User: What chemical problem does this site pose for a nanobody? The target is a DUF4367 domain-containing protein from Nocardia, possibly just one domain of it.

Target: MTDIDEAEITTELVLATGEAAAVAYPDWTHAVSTRVQTSRGVSTTIVVAYRGEEGSVVSLFDHRDISHRVRRNSNKLFIAQGEEWAGMKCTVARSGKFRIEYSYDSDEAIRWTNQVFSGLTPEETVEILRPQEM

Starting nanobody: QVQLQESGGGLVQAGGSLRLSCAASGSDLSDDLMGWYRQAPGKQREFVAISDDEKGYYAGSVKGRFTISRDNAKNTVYLQMNSLEPEDTAVYYCNVMDDEGQYWGQGTQVTVSA

Folding the sequences together gives this model.
């Protein structure tokens, strides 16, 4: 139990996820940010943006402030919830509707992150993370 | 590569105070979460406190008694521990979460005698 405000953290994560999506597609419709625990004390985050049927893994190399906000808030959520899940994915619609889903299965969760850890192509990652209807 | 050095642990009687410090070197950590975890003998490591660049966050068991602060110019995070109880006895670890993962210090022993 902590004094971390999960509602505030979730709001910031949702906002940052949408900002990241806009880097790839100004007219984005959906976005997914993930946090995956790859080993004890090591984690990764990515954002995938969608514009209708199109999707891409967002490059935030030139947008460090956005990248830091996604990572910082997903890290805080992990701590607030007891550091137990293997993966988290935050799905955001342009409307502001959102859903957060967790996995406690490391073999499942590793597929939610970048190619270095998942072994998946960016195209495969886009399809795995593609949101169902919201 | 980040290196963390804790200091300030020791033996104190219940009701006493200690101040832990953790100096970080190797890179600028102003945007990272910095904090403290602890591990008592035979127990799993547990969260104590973290600080972002705006405020501190605490485990319920220490809130009101412990205060985290940071000095970004020195890349240093502090933990002021007041009203110490025997249950606070543990090795306290400094922790930094950056873009690549977590870094841990070697730990500093805090022992609170009845």
């Amino acid at each position: 139990m902590t004094d971390i405000d999960e509602a505030e953290i979730t709001t910031e994560l949702v906002l940052a996820t949408g900002e990241a999506a806009a880097v790839a597609y100004p007219d984005w419709t959906h976005a997914v940010s993930t946090r995956v625990q790859t080993s004890r004390g090591v984690s990764t985050t990515i954002v995938v943006a969608y514009r209708g049927e199109e999707g891409s893994v967002v490059s935030l190399f030139d947008h460090r402030d956005i990248s830091h906000r996604v990572r910082r808030n997903s890290n805080k959520l992990f701590i607030a919830q007891g550091e137990e899940w293997a993966g988290m994915k935050c799905t955001v619609a342009r409307s502001g509707k959102f859903r957060i889903e967790y996995s406690y299965d490391s073999d499942e969760a590793i597929r939610w992150t970048n190619q270095v850890f998942s072994g998946l192509t960016p195209e495969e990652t886009v399809e795995i993370l593609r949101p169902q209807e919201m | 590569q980040v290196q963390l050095q804790e200091s300030g642990g020791g033996l104190v009687q219940a009701g006493g105070s200690l101040r832990l410090s953790c100096a970080a070197s190797g890179s600028d950590l102003s945007d990272d979460l910095m904090g403290w975890y602890r591990q008592a003998p035979g127990k799993q490591r547990e969260f104590v406190a973290i600080s972002d660049d705006e405020k501190g966050y605490y485990a319920g068991s220490v809130k009101g008694r412990f205060t985290i602060s940071r000095d970004n110019a020195k890349n240093t995070v502090y933990l002021q521990m007041n009203s110490l109880e025997p249950e606070d006895t543990a090795v306290y670890y400094c922790n930094v979460m950056d873009d690549e993962g977590q870094y841990w210090g070697q730990g500093t022993q805090v022992t609170v005698s009845a």

Reply: The nanobody must satisfy opposite charges and cover hydrophobic surface at once. The target presents basic helical residues R71, R72 and K76 near nonpolar F78 and I79, while its N-terminal loop pairs acidic D3 with nonpolar I4. Numbering is sequential along each chain, not an antibody scheme. Every structure and binding outcome here is a prediction from a modeled interface, not a measurement.

User: What happens with D31G in CDR1 and Y57R in CDR2?

Reply: Predicted affinity decreases sharply, and no reliable pose emerges. D31 originally contacts the target's H68 and R72, while Y57 lies against target I4 and K76, hydrogen-bonding to the lysine. Arginine might repel that lysine, but the pair leaves the cause unresolved.

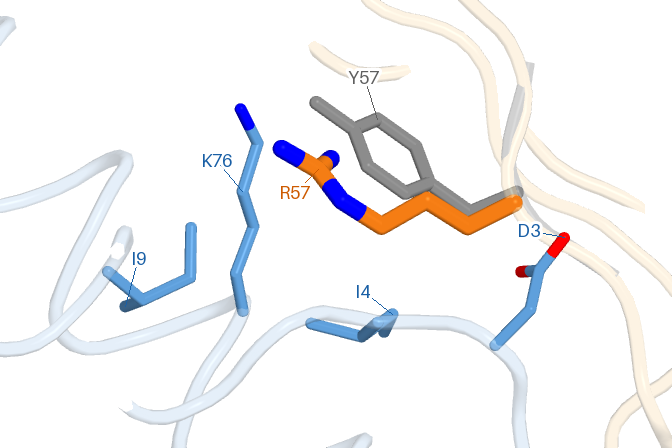
Y57R, overlaid on the earlier pose, appears near target I4 and K76, with the old side chain gray, the new one orange and target residues blue. Only one of the repeated predictions is pictured each time, with dashes for its possible hydrogen bonds; the text follows the consensus of the predictions, so the two can differ.

User: And Y58E, in CDR2?

Reply: It is predicted to be very harmful. Y58 rests against the target's D3 and forms backbone hydrogen bonds with it. The variant has no dependable pose, plausibly because it brings two carboxylates together.

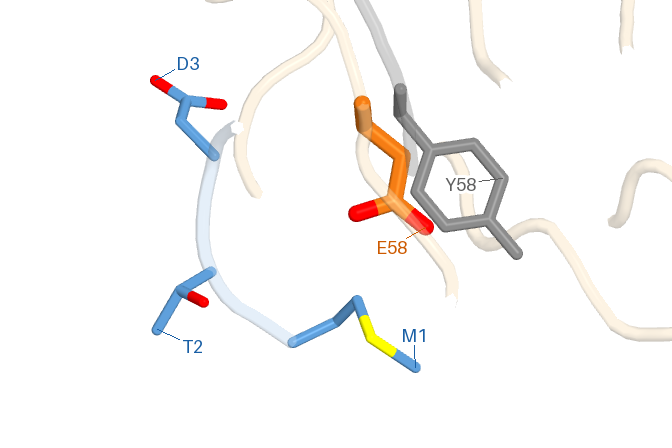
Y58E is shown with target M1, T2 and D3.

User: What about Y57V?

Reply: The predicted effect is strongly negative, with no convincing placement of the nanobody. Valine is hydrophobic, but it probably cannot span the target's I4 and K76, and it has no hydroxyl for the hydrogen bond.

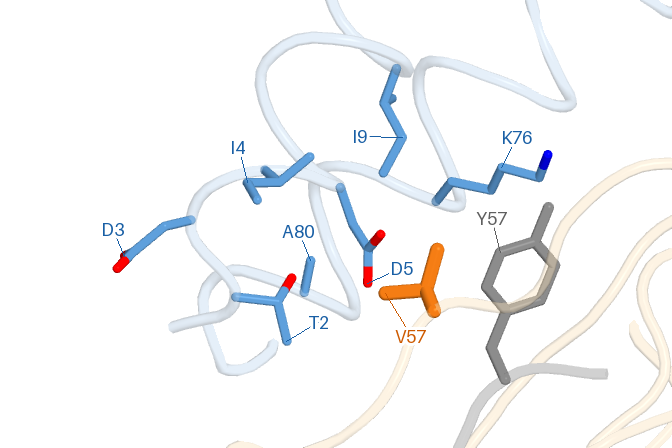
Y57V is shown among target residues including I4 and K76.

User: How do M97W and D99E fare in CDR3?

Reply: Predicted affinity increases, making this variant the running best. M97 touches the target's N75 and I79, whereas W97 also reaches F78 and E83 and makes a backbone hydrogen bond to R71. E99 stays against target R71 but gives up aspartate's salt bridge there and its hydrogen bond to H68. The binder's D32 now pairs with R71. The broad indole may bury more surface, though neither substitution is isolated.

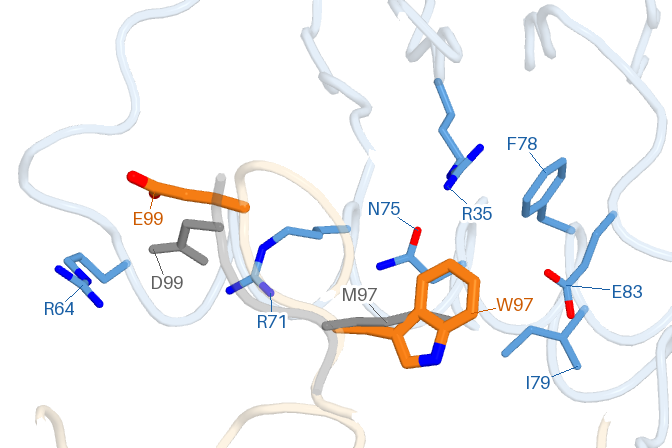
M97W and D99E are shown with target R71, N75, F78, I79 and E83.

User: Starting from that design, what does Y58V do?

Reply: A large negative effect is predicted. The backbone hydrogen bonds to target D3 survive, but the packing against it disappears, as does its salt bridge with the binder's K63. Backbone pairing alone seems insufficient here.

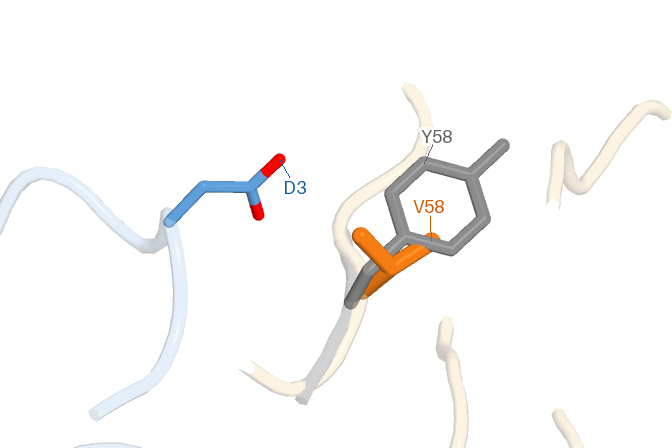
Y58V is shown beside target D3.

User: And E100T with Q102M, both in CDR3?

Reply: Together they are predicted to be very harmful. Position 100 keeps its backbone hydrogen bond to target S43, and 102 keeps its own to G41, so the contacts do not explain the drop.

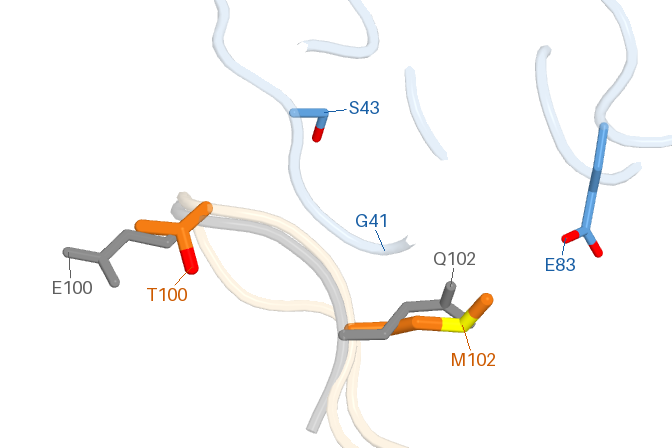
E100T and Q102M are shown with target G41, S43 and E83.

User: What does Y57M do?

Reply: Predicted affinity decreases. Methionine leaves the target's I4 and K76 for I79 and A80. Despite new contacts elsewhere, binder Y58 loses its hydrogen bonds to target D3, and binder F47 leaves T2. This suggests that tyrosine helps hold the target's N-terminal loop in register.

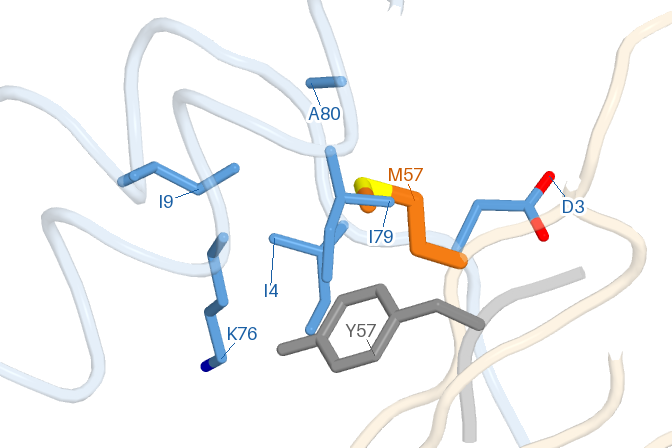
Y57M is shown with target I4, K76, I79 and A80.

User: How about L33R in CDR1?

Reply: The predicted effect is heavily negative, and the pose becomes uncertain. Leucine nestles against the target's R72 and K76, whose long side chains offer nonpolar stems. Arginine would crowd a third positive charge among them, a likely source of repulsion.

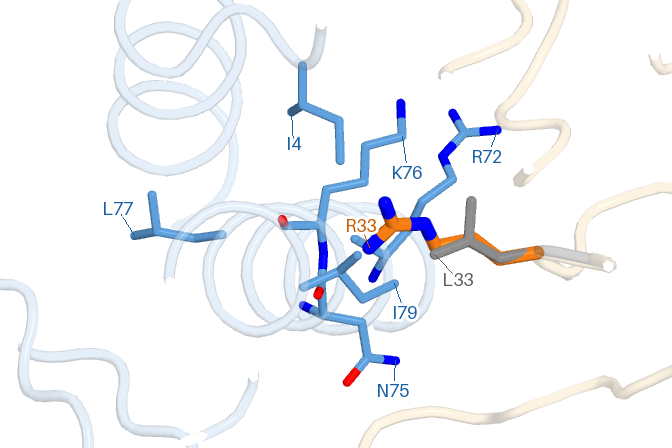
L33R is overlaid on the earlier pose, near target R72 and K76.

User: What of Y58R combined with D98F in CDR3?

Reply: The pair is predicted to be harmless, without improving on the running best. R58 replaces tyrosine's contacts with a salt bridge to target D3, packing against M1 and hydrogen bonds to the M1 and T2 backbone. D98 only grazes target R71, and F98 finds no lasting partner. Binder W97 loses the target's F78 and I79, so gains and losses may cancel.

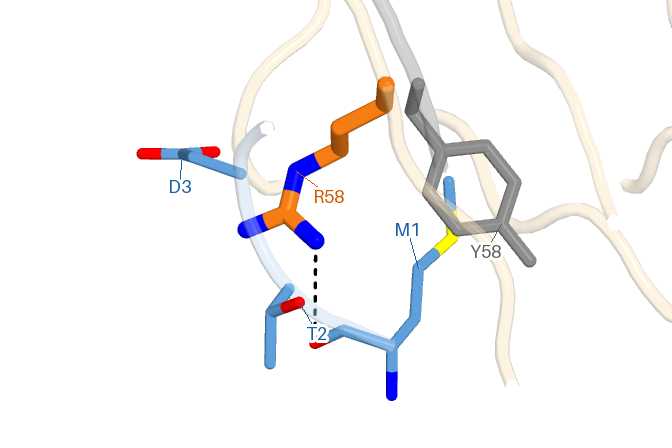
Y58R is shown with target M1, T2 and D3.

User: And D31E?

Reply: Predicted affinity is essentially unchanged. Aspartate packs against target H68 with a backbone hydrogen bond, while glutamate makes just a hydrogen bond to it. The extra length seems tolerated, but the running best keeps D31.

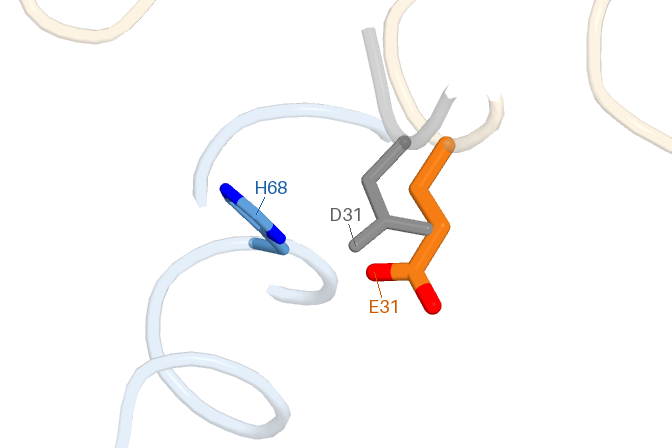
D31E is shown beside target H68.

User: What about E100M?

Reply: It is predicted to be helpful and joins the running best. Both residues make the same backbone hydrogen bond to target S43, so no new contact accounts for the gain. Removing a charge from this acidic loop might contribute, although the earlier variant containing T100 also removes it.

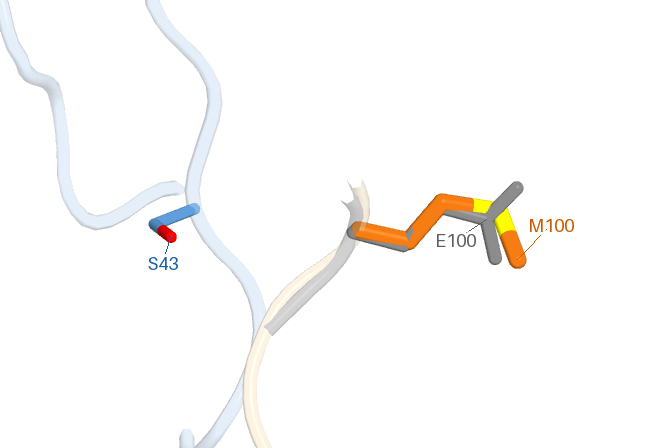
E100M is shown beside target S43.

User: How do Y57D and Y58H fare together?

Reply: Predicted affinity decreases steeply. D57 still touches target I4 but loses K76, despite its complementary charge. H58 retains only one backbone hydrogen bond to target D3. Earlier results at 57 make that substitution a suspect, but this variant cannot separate the two.

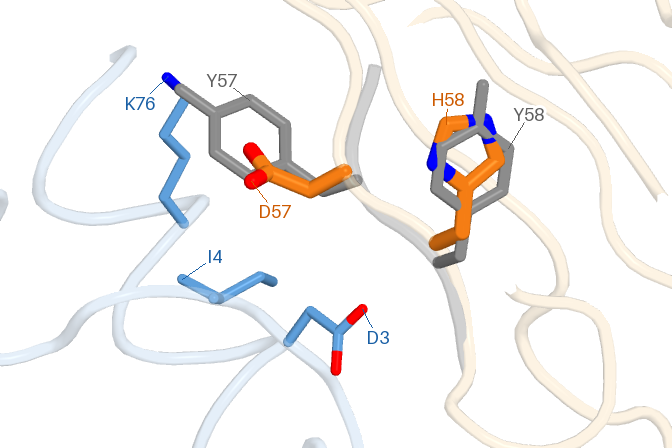
Y57D and Y58H are shown with target D3, I4 and K76.

User: What does D98T do?

Reply: The predicted effect is positive, and it is carried forward. Threonine, like aspartate, merely brushes target R71, and binder M100 loses its backbone bond to S43. The contacts offer no explanation, though a change in CDR3 shape is possible.

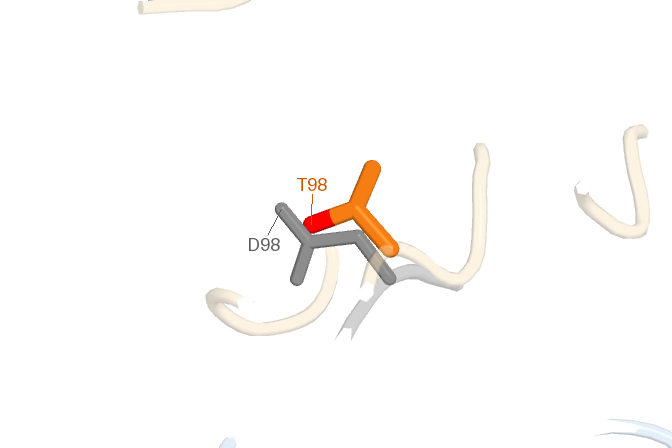
D98T is shown with no target residue close enough to draw.

User: And E99A?

Reply: It is predicted to be harmless, though the running best retains E99. Alanine stays against target R71 but cannot keep glutamate's salt bridge to R64. Binder D53 gains one with target R72, which may compensate.

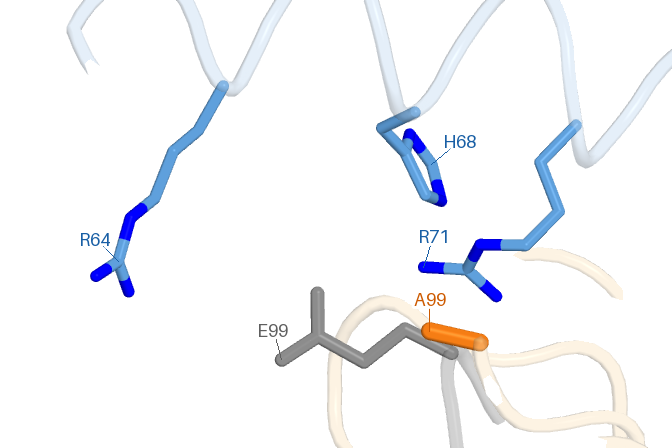
E99A is shown with target R64, H68 and R71.

User: What about D31L with G101E in CDR3?

Reply: This variant is predicted to be harmful. D31's faint contact with target H68 and R72 fades with leucine, and binder D32 engages them instead. G101 skims target G41, and E101 skims V42 as well. Binder L33 loses target R72, and E99 loses its bridge to R64. Either substitution could cause this rearrangement.

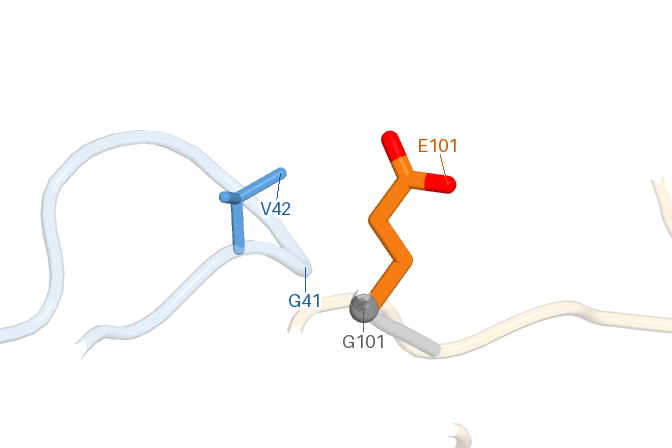
G101E is shown with target G41 and V42.

User: And K55N in CDR2 with W97I?

Reply: Predicted affinity decreases greatly, leaving no trustworthy pose. Asparagine cannot reproduce K55's salt bridge to target E8, and isoleucine offers much less surface than tryptophan for target N75, F78, I79 and E83. Both losses may matter.

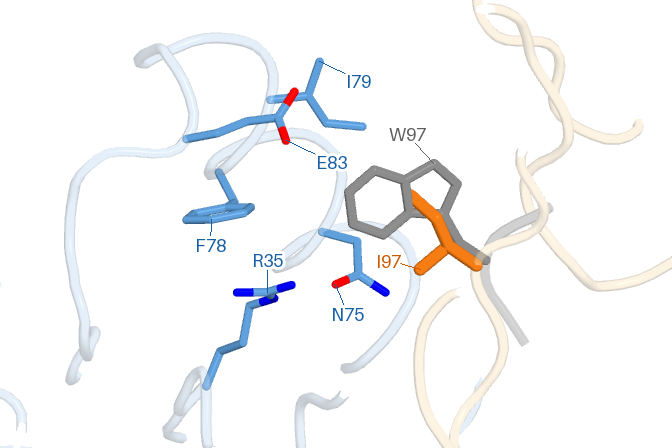
W97I is shown with target N75, F78, I79 and E83.

User: What does Y58H do alone?

Reply: The predicted effect is neutral, so Y58 stays. Histidine keeps the backbone hydrogen bonds to target D3 without tyrosine's packing, while binder I50 gains target I79 and binder D53 pairs with R72. Valine loses that packing too, so histidine's polar ring may simply suit D3 better. This also points toward Y57D as the main liability in the earlier pair.

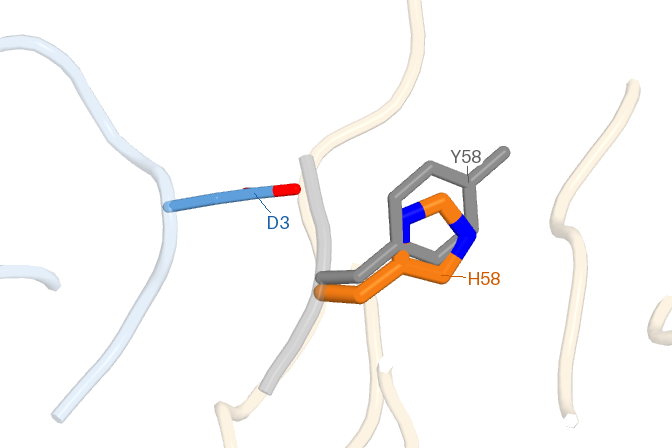
Y58H is shown beside target D3.

User: Which design is best overall, and what does this target want?

Reply: The best carries M97W, D98T, D99E and E100M. Its predicted affinity is far above the start's, with moderate confidence in the modeled interface.

Final nanobody: QVQLQESGGGLVQAGGSLRLSCAASGSDLSDDLMGWYRQAPGKQREFVAISDDEKGYYAGSVKGRFTISRDNAKNTVYLQMNSLEPEDTAVYYCNVWTEMGQYWGQGTQVTVSA

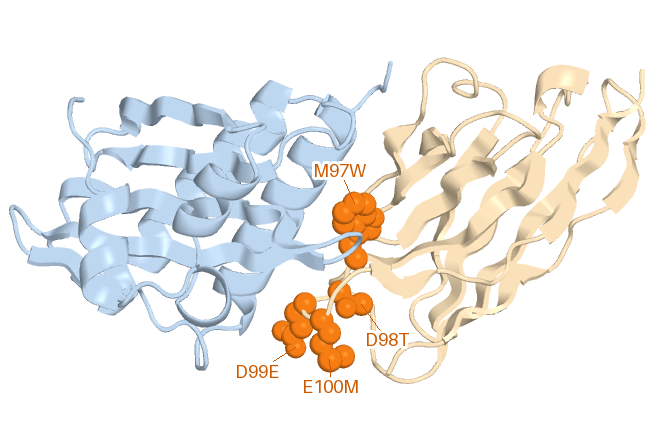
The final complex shows the target in pale blue and the binder in pale orange, with changed side chains as orange spheres.

The predictions favor tyrosine at binder position 57, spanning target I4 and K76, and leucine at 33, against target R72 and K76. They favor tryptophan at 97, over target N75, F78 and I79, although it only ever changes alongside another residue. Beside target D3, position 58 accepts tyrosine, histidine and apparently arginine.

Around this core, the model keeps salt bridges from binder D52, K55 and K63 to target K76, E8 and D3, respectively, while the bridge from E99 appears dispensable. Threonine at 98 and methionine at 100 are preferred to the original acids, for reasons the contacts leave open. The predictions argue against arginine at 33, glutamate or valine at 58, and trading the tyrosine at 57 for a small or flexible side chain.